The target is a DUF1416 domain-containing protein from Streptosporangiales.

Target sequence: MIQGVVTGAGTAYARLLDHSGEFTGEVVVSEDGVFRFFAAPGDWTVRIIAGGGVTRDVQVEAKLGEVAQLAVAV

Starting binder sequence: NESEEARIRRVKNMVLNEIFQKIVDDYKITDEETIKKMDEIYEGDIGKLVAKLIAKGEITEEKIEEIYDEVVEKLKQ

Predicted complex (target, then binder):
């Protein structure tokens, strides 16, 4: 599992990209700034998309039985 | 240039995230224990079934509805 908190943004989206950069899913970041993805073990990229054309990409590894926790400032 | 294994992993992730996010929304799931159980289901027998269906090209809307119901039943256990 991949989970994180986005700070410094109003409305934001989290996009999950696989190791080749291919789209696999997108969720709206909650009003509390929280997002979550269920993911197979391996390497992923989380792209945070906020207002004003702002994006942030974060590399993360998913591991069996662990929550990969992210903090993303926009 | 995507390998068959990479394709199955990517499509499994898309299918299960869509189903799981819909369940979370429908049932208002917020507790950590239930969410960890959903993560276990992802890598368990249901997740393996989804991967097999993708490999065979047998993912349909009817199968997705069946998987949704199976996940909900598993969470009640």
């Amino acid at each position: 599992m991949i989970q994180g908190v986005v700070t410094g943004a109003g409305t934001a989206y989290a996009r999950l990209l696989d190791h080749s950069g291919e789209f696999t899913g997108e969720v709206v970041v909650s009003e509390d700034g929280v997002f979550r993805f269920f993911a197979a073990p391996g390497d992923w990229t989380v792209r945070i998309i906020a207002g004003g054309g702002v994006t942030r990409d974060v590399q993360v590894e998913a591991k069996l039985g662990e929550v990969a926790q992210l903090a993303v400032a926009v | 240039n995507e390998s068959e294994e990479a394709r199955i992993r990517r499509v499994k992730n898309m299918v299960l995230n869509e189903i799981f996010q819909k369940i979370v929304d429908d049932y208002k799931i917020t507790d950590e224990e239930t969410i960890k159980k959903m993560d276990e289901i992802y890598e368990g027998d249901i997740g393996k079934l989804v991967a097999k269906l993708i490999a065979k090209g047998e993912i349909t809307e009817e199968k997705i509805e069946e998987i949704y119901d199976e996940v909900v039943e598993k969470l009640k256990q």

Every structure and binding effect described here is computed, and none has been measured in a laboratory.

## Variant 1: E2F

The E2F variant is predicted to keep about the affinity of the starting design. E2, in a loop at the binder's N terminus, lies close to the like-charged target residue D18. Phenylalanine makes no lasting contact, but with the acid gone, binder R10 forms a salt bridge with D18. This seemingly helpful exchange brings no clear benefit, so the starting sequence remains the working design.

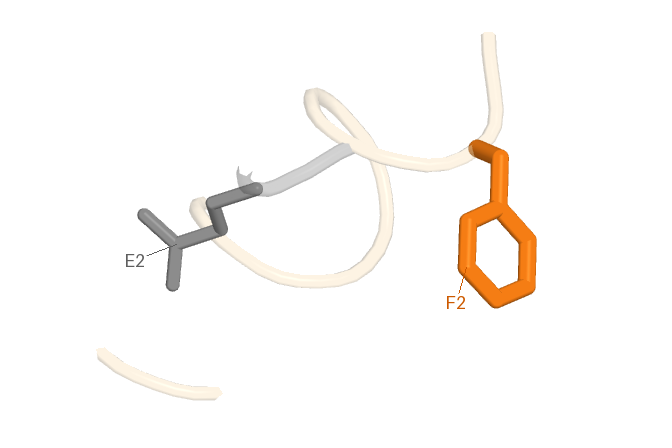
E2F, with the old binder laid onto the new pose, the old side chain gray and the new one orange; target residues, blue in close-ups, are too distant to be drawn here. The close-ups each come from a single predicted structure, whose polar contacts are dashed; a bond that most other predictions lack is treated as absent in the text.

## Variant 2: R10Y

Variant R10Y gives a predicted loss of affinity. R10, on the binder's first helix, rests against target E22 and T24, where a long, flexible, positive side chain suits the acidic surroundings. With tyrosine, the complex cannot be modelled reliably. A stiff, neutral ring may fit this patch poorly, and arginine stays.

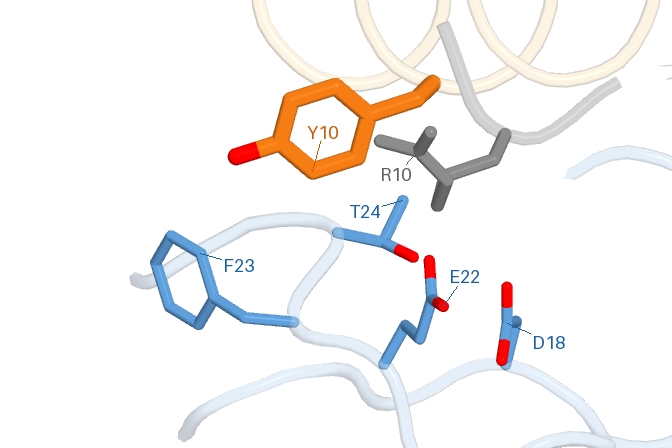
R10Y beside target D18, E22, F23 and T24.

## Variant 3: N13M

N13M is worth a look, because it trades a polar side chain for a hydrophobic one and hardly moves predicted binding. On the first helix, N13 hydrogen-bonds to target T24 and lies against W44. Methionine instead makes packing contact with target T24 and A39. Elsewhere, binder Y42 loses its hydrogen bond to the target's A40 backbone, and binder E2 is no longer near target D18. Gains and losses may cancel, and the change is not kept.

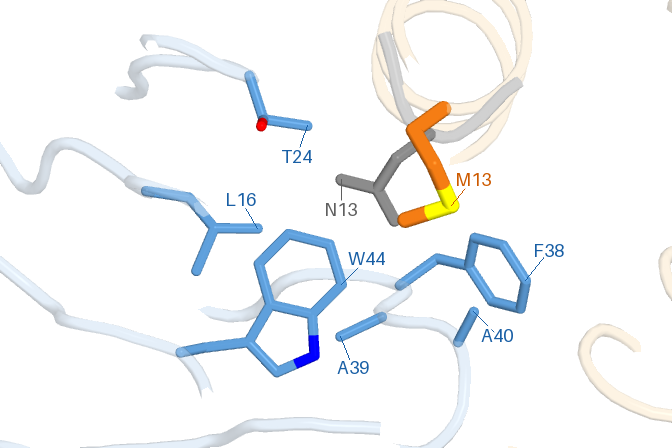
N13M among target residues including T24, A39, A40 and W44.

## Variant 4: I35L

The I35L form of the binder is expected to grip the target about as tightly as the working design. I35, on the second helix, touches target M1, R36 and F38, whereas leucine reaches only M1 and R36. Binder E43 gains contact with target A40, while binder Y42 loses its hydrogen bond to that residue's backbone. The site seems to accept either aliphatic shape, and isoleucine is retained.

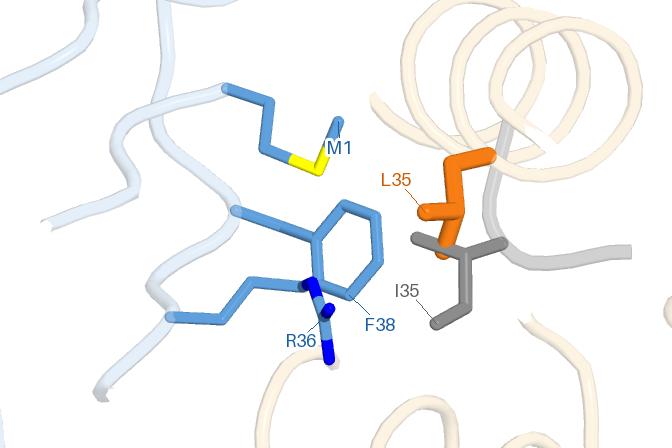
I35L with target M1, R36 and F38.

## Variant 5: R10L

The R10L variant is predicted to lose affinity for the target. Arginine's packing against target E22 and T24 gives way to an uncertain binding mode. Leucine is shorter and uncharged, which suggests that hydrocarbon alone cannot do arginine's job here. The working design is unchanged.

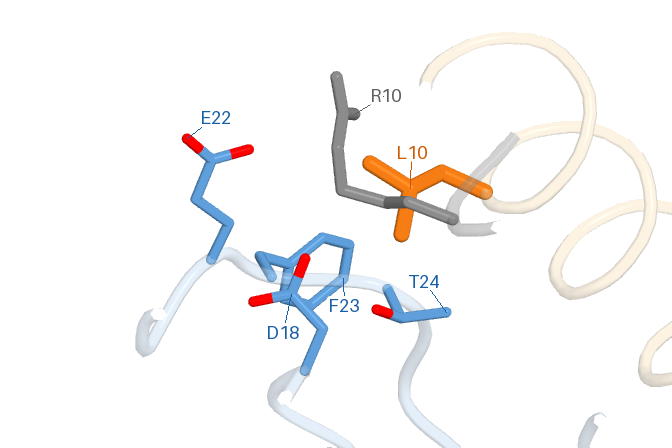
R10L near target D18, E22, F23 and T24.

## Variant 6: R9I

Variant R9I comes out at roughly predicted parity with the working design. R9, on the first helix, hydrogen-bonds to target H19 and leans on A40 and W44. Isoleucine preserves only the W44 contact, so the others appear to add little, perhaps because water competes for the hydrogen bond. R9 stays in place.

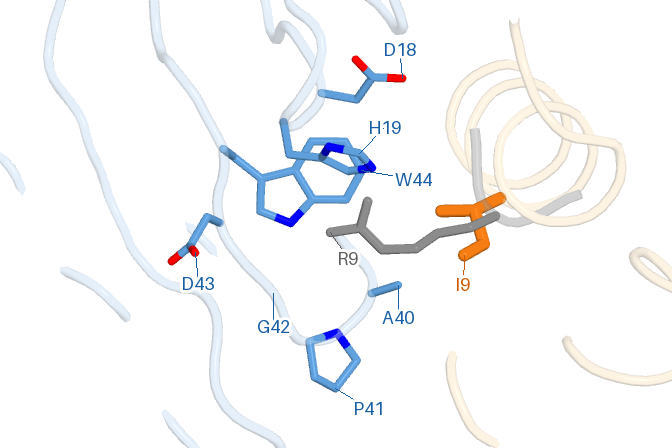
R9I with nearby target residues, including H19, A40, P41 and W44.

## Variant 7: N17K

N17K is worth a look, because it greatly impairs predicted binding. N17, on the first helix, sits against target F38 and hydrogen-bonds to its backbone. The lysine variant yields no trustworthy arrangement on the target. Backbone hydrogen bonds demand precise distance and direction, and a long, charged side chain probably cannot stand in for the short amide. The change is dropped.

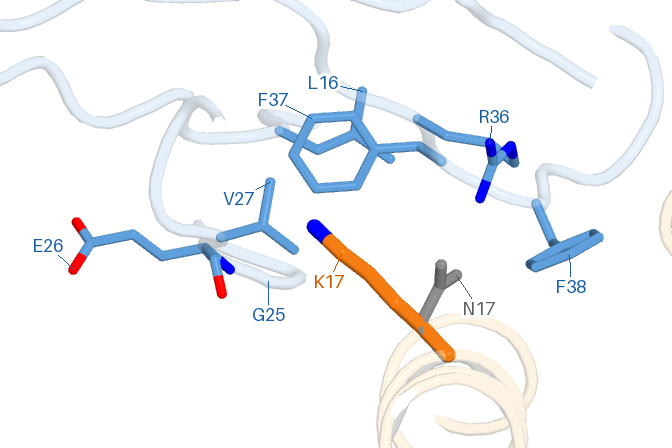
N17K laid onto the earlier design's pose, near target V27, R36, F37 and F38.

## Variant 8: Y42N

The Y42N form of the binder is predicted to grip the target more tightly. Y42, on the second helix, covers target F38, A39 and A40 and hydrogen-bonds to the A40 backbone. The smaller asparagine bonds to the F38 backbone instead.

The first helix adjusts too. Binder R10 gains a hydrogen bond to the target's F23 backbone, binder N13 switches its bond from target T24 to the A40 backbone, and binder N17 stops packing against F38 but keeps its hydrogen bond. Removing the bulky ring plausibly lets the binder's polar groups match the target's main chain better. Y42N enters the working design.

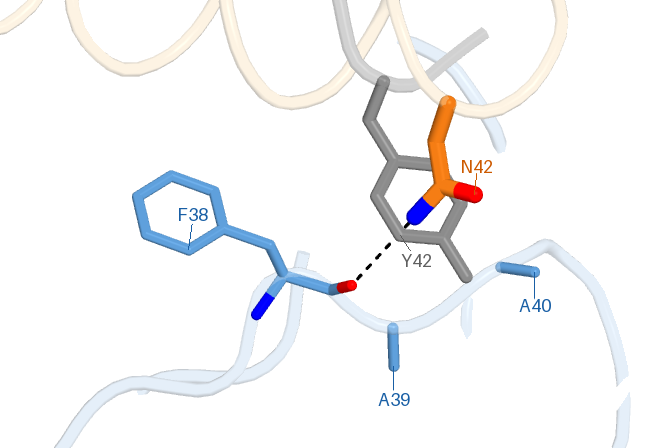
Y42N alongside target F38, A39 and A40.

## Variant 9: E43Q

The E43Q variant is expected to keep about the affinity of the new working design. E43, on the second helix, contacts target loop residues P41 and L64. Glutamine holds on to L64 and hydrogen-bonds to the target's G65 backbone as the binder shifts position. Binder Q21 and V24 pick up target V27 and F38, respectively, and binder E2 moves away from target D18. However, binder R10 loses its packing against target T24 and its bond to the F23 backbone. The trade looks even, and E43 stays.

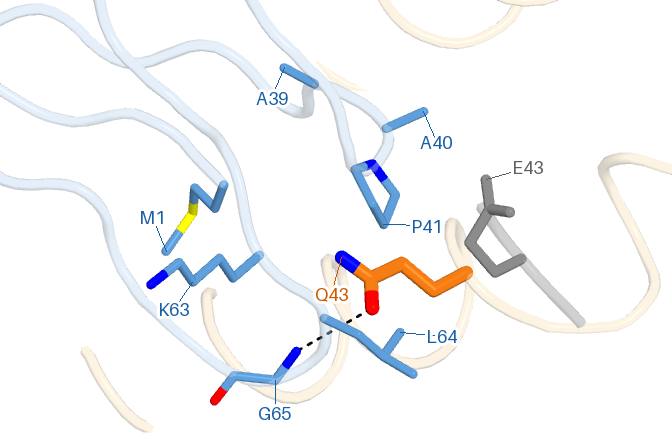
E43Q amid target residues including P41, L64 and G65.

## Variant 10: E40R

For variant E40R, the prediction is near parity in affinity. This second-helix position only grazes target L64, whether it holds glutamate or arginine. Tolerance of a full charge reversal suggests that the side chain mostly faces solvent. The change is not carried forward.

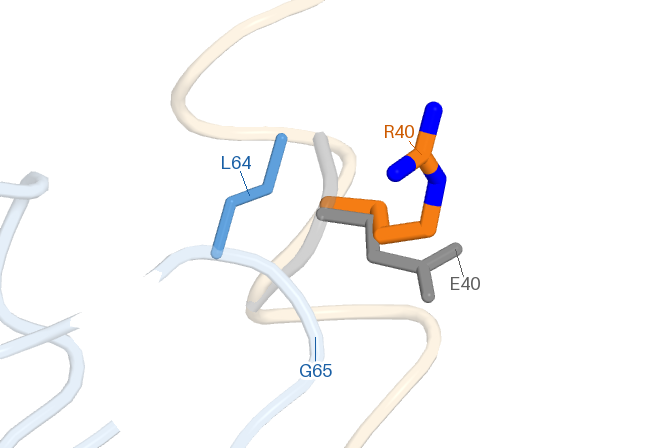
E40R next to target L64 and G65.

## Variant 11: E43Y

E43Y deserves a look, because it impairs predicted binding. Tyrosine keeps glutamate's contacts with target P41 and L64 and adds A40, so the contacts do not explain the loss. Since neutral glutamine is tolerated here, the ring's bulk is a likelier cause than the missing charge. The working design keeps E43.

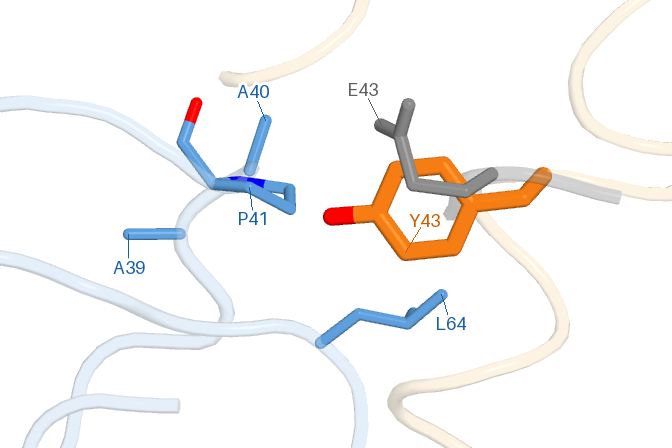
E43Y with target A39, A40, P41 and L64.

## Variant 12: R10F

The R10F form of the binder is predicted to grip the target far less tightly. In the working design, R10 now bonds to the target's F23 backbone as well as lying against E22 and T24. Phenylalanine's side chain cannot donate such a hydrogen bond, and no dependable complex emerges. As with tyrosine, a ring seems a poor substitute for a flexible, charged group, and the change is discarded.

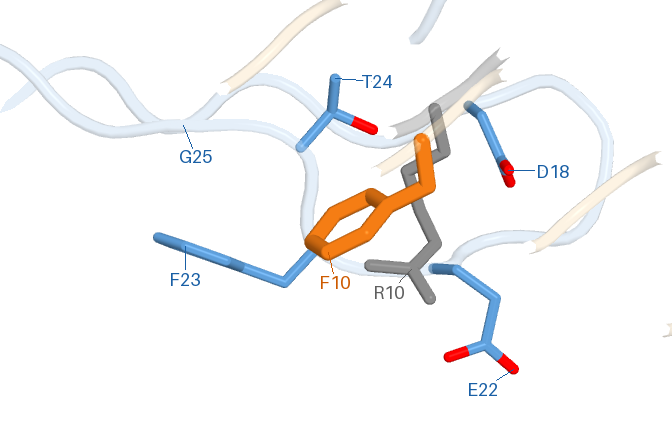
R10F laid onto the earlier design's pose, with target D18, E22, F23, T24 and G25.

## Variant 13: N17K with N42 present

The N17K variant is predicted to lose a great deal of affinity in this background too. Binder N17 here contributes just its hydrogen bond to the target's F38 backbone, and lysine again leaves the binder's placement unresolved. The repeat suggests that the short amide's fit against the backbone matters more than its earlier packing. N17 is retained.

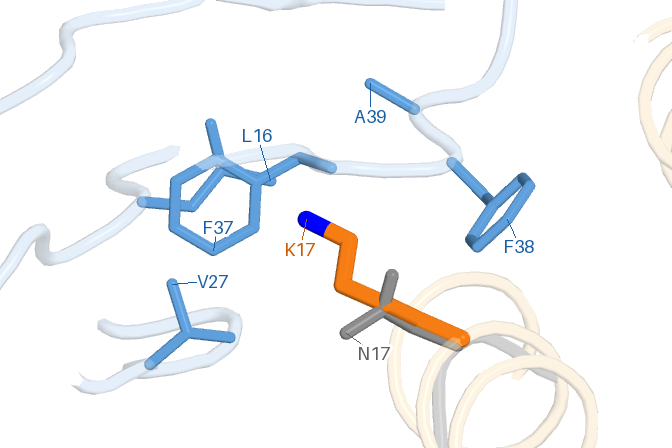
N17K laid onto the earlier design's pose, beside target L16, V27, F37, F38 and A39.

## Variant 14: R9Y

Variant R9Y brings a predicted affinity loss. In the current working design, R9 hydrogen-bonds to the backbone of target P41. Tyrosine keeps that bond and adds packing against target A40 and W44, but neighbouring binder R10 loses its bond to the target's F23 backbone. That may contribute, although E43Q gives up the same bond without a net cost. Isoleucine is tolerated here in the starting design, so ring size may also matter. R9 stays.

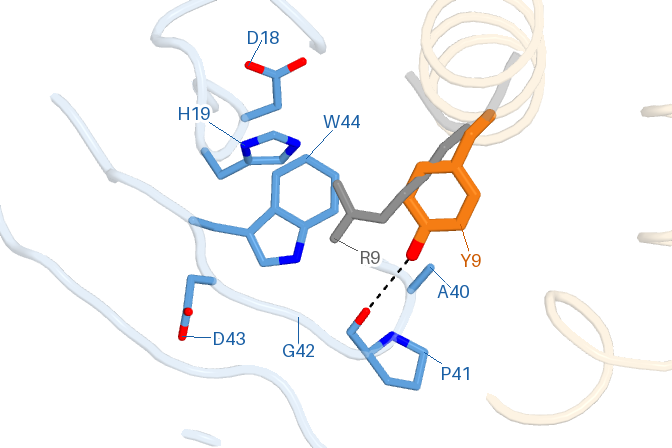
R9Y among target residues including H19, A40, P41 and W44.

## Variant 15: R10L with N42 present

R10L merits a second look, because it now impairs predicted binding severely. With leucine replacing the arginine that contacts target E22, F23 and T24, the model finds no convincing docking. The penalty is larger than in the starting design, possibly because R10 now has a backbone hydrogen bond to lose as well. The working design stands.

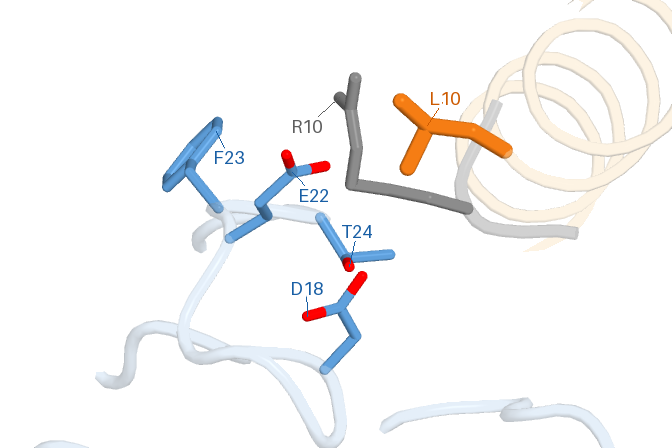
R10L with target D18, E22, F23 and T24.

## Variant 16: F20I

The F20I form of the binder is predicted to grip the target far more tightly. F20, on the first helix, presses against target F38. Isoleucine does the same, and binder V24, one helical turn along, now reaches F38 too. The smaller, branched side chain may let the target's ring settle more snugly among the binder's hydrophobic residues, though the visible difference is modest for so large a gain. F20I joins Y42N in the working design.

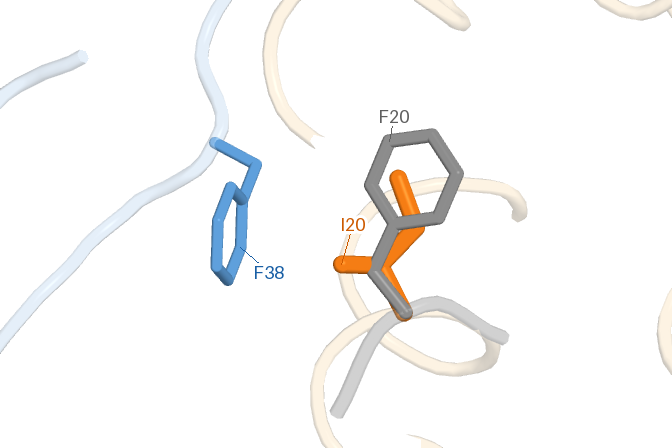
F20I beside target F38.

## Variant 17: E2S

The E2S variant is predicted to lose much of its affinity for the target. Serine removes the like-charge pairing with target D18 and makes no stable contact of its own. Binder R10 forms a salt bridge with D18 and gives up its hydrogen bond to the target's F23 backbone.

E2 may help steer R10 toward that backbone. This would fit E2F, which produces the same salt bridge harmlessly in a design with no F23 bond to lose. Yet E43Q shows that losing the bond need not be costly, so the contacts do not fully explain the size of the drop. E2 is kept.

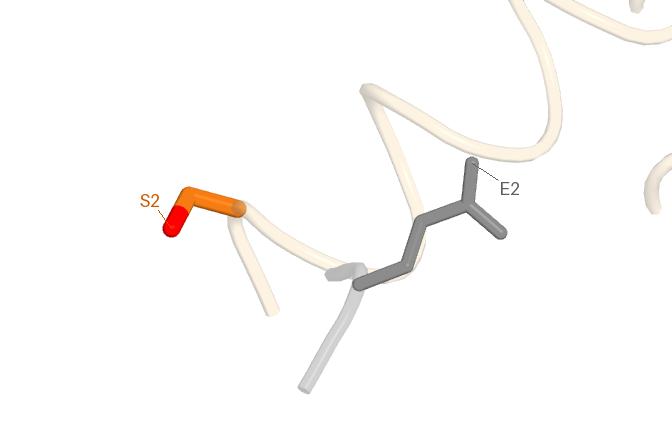
E2S, with the old binder laid onto the new pose and no target residue near enough to be drawn.

## The final design

The best design overall carries F20I and Y42N. It is predicted to bind far better than the starting design, and its interface is modelled with confidence.

Final binder sequence: NESEEARIRRVKNMVLNEIIQKIVDDYKITDEETIKKMDEINEGDIGKLVAKLIAKGEITEEKIEEIYDEVVEKLKQ

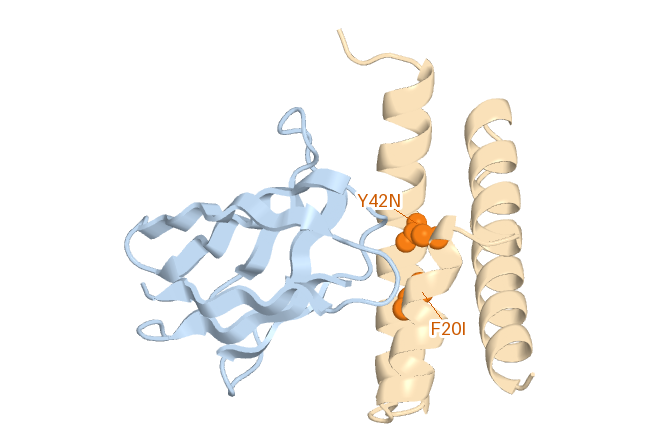
The whole final complex, with the target pale blue, the binder pale orange and the side chains changed by F20I and Y42N shown as orange spheres.

## What this target wants from a binder

The predictions favor a hydrophobic cradle around target F38. Binder I20, V24, I35 and M38 supply it, with further packing from Q21 and D39. Isoleucine is strongly preferred to phenylalanine at position 20, while position 35 accepts isoleucine or leucine.

Around this cradle, they favor polar side chains that pair with the target's backbone. Binder N17 and N42 bond to target F38, binder N13 to A40, Q21 to R36 and D39 to M1. Asparagine does far better than lysine at 17 and better than tyrosine at 42, whereas position 13 tolerates methionine in the starting design.

At the target's acidic loop, the predictions favor arginine at binder position 10, against target E22, F23 and T24, and glutamate over serine at binder position 2 despite its like-charged neighbour. There is more freedom at the binder's edges, where I9, R40 and Q43 each leave predicted affinity about level.

The changes to avoid are leucine or an aromatic ring at 10, lysine at 17, serine at 2, and tyrosine at 9 or 43, where extra contacts come with weaker predicted binding.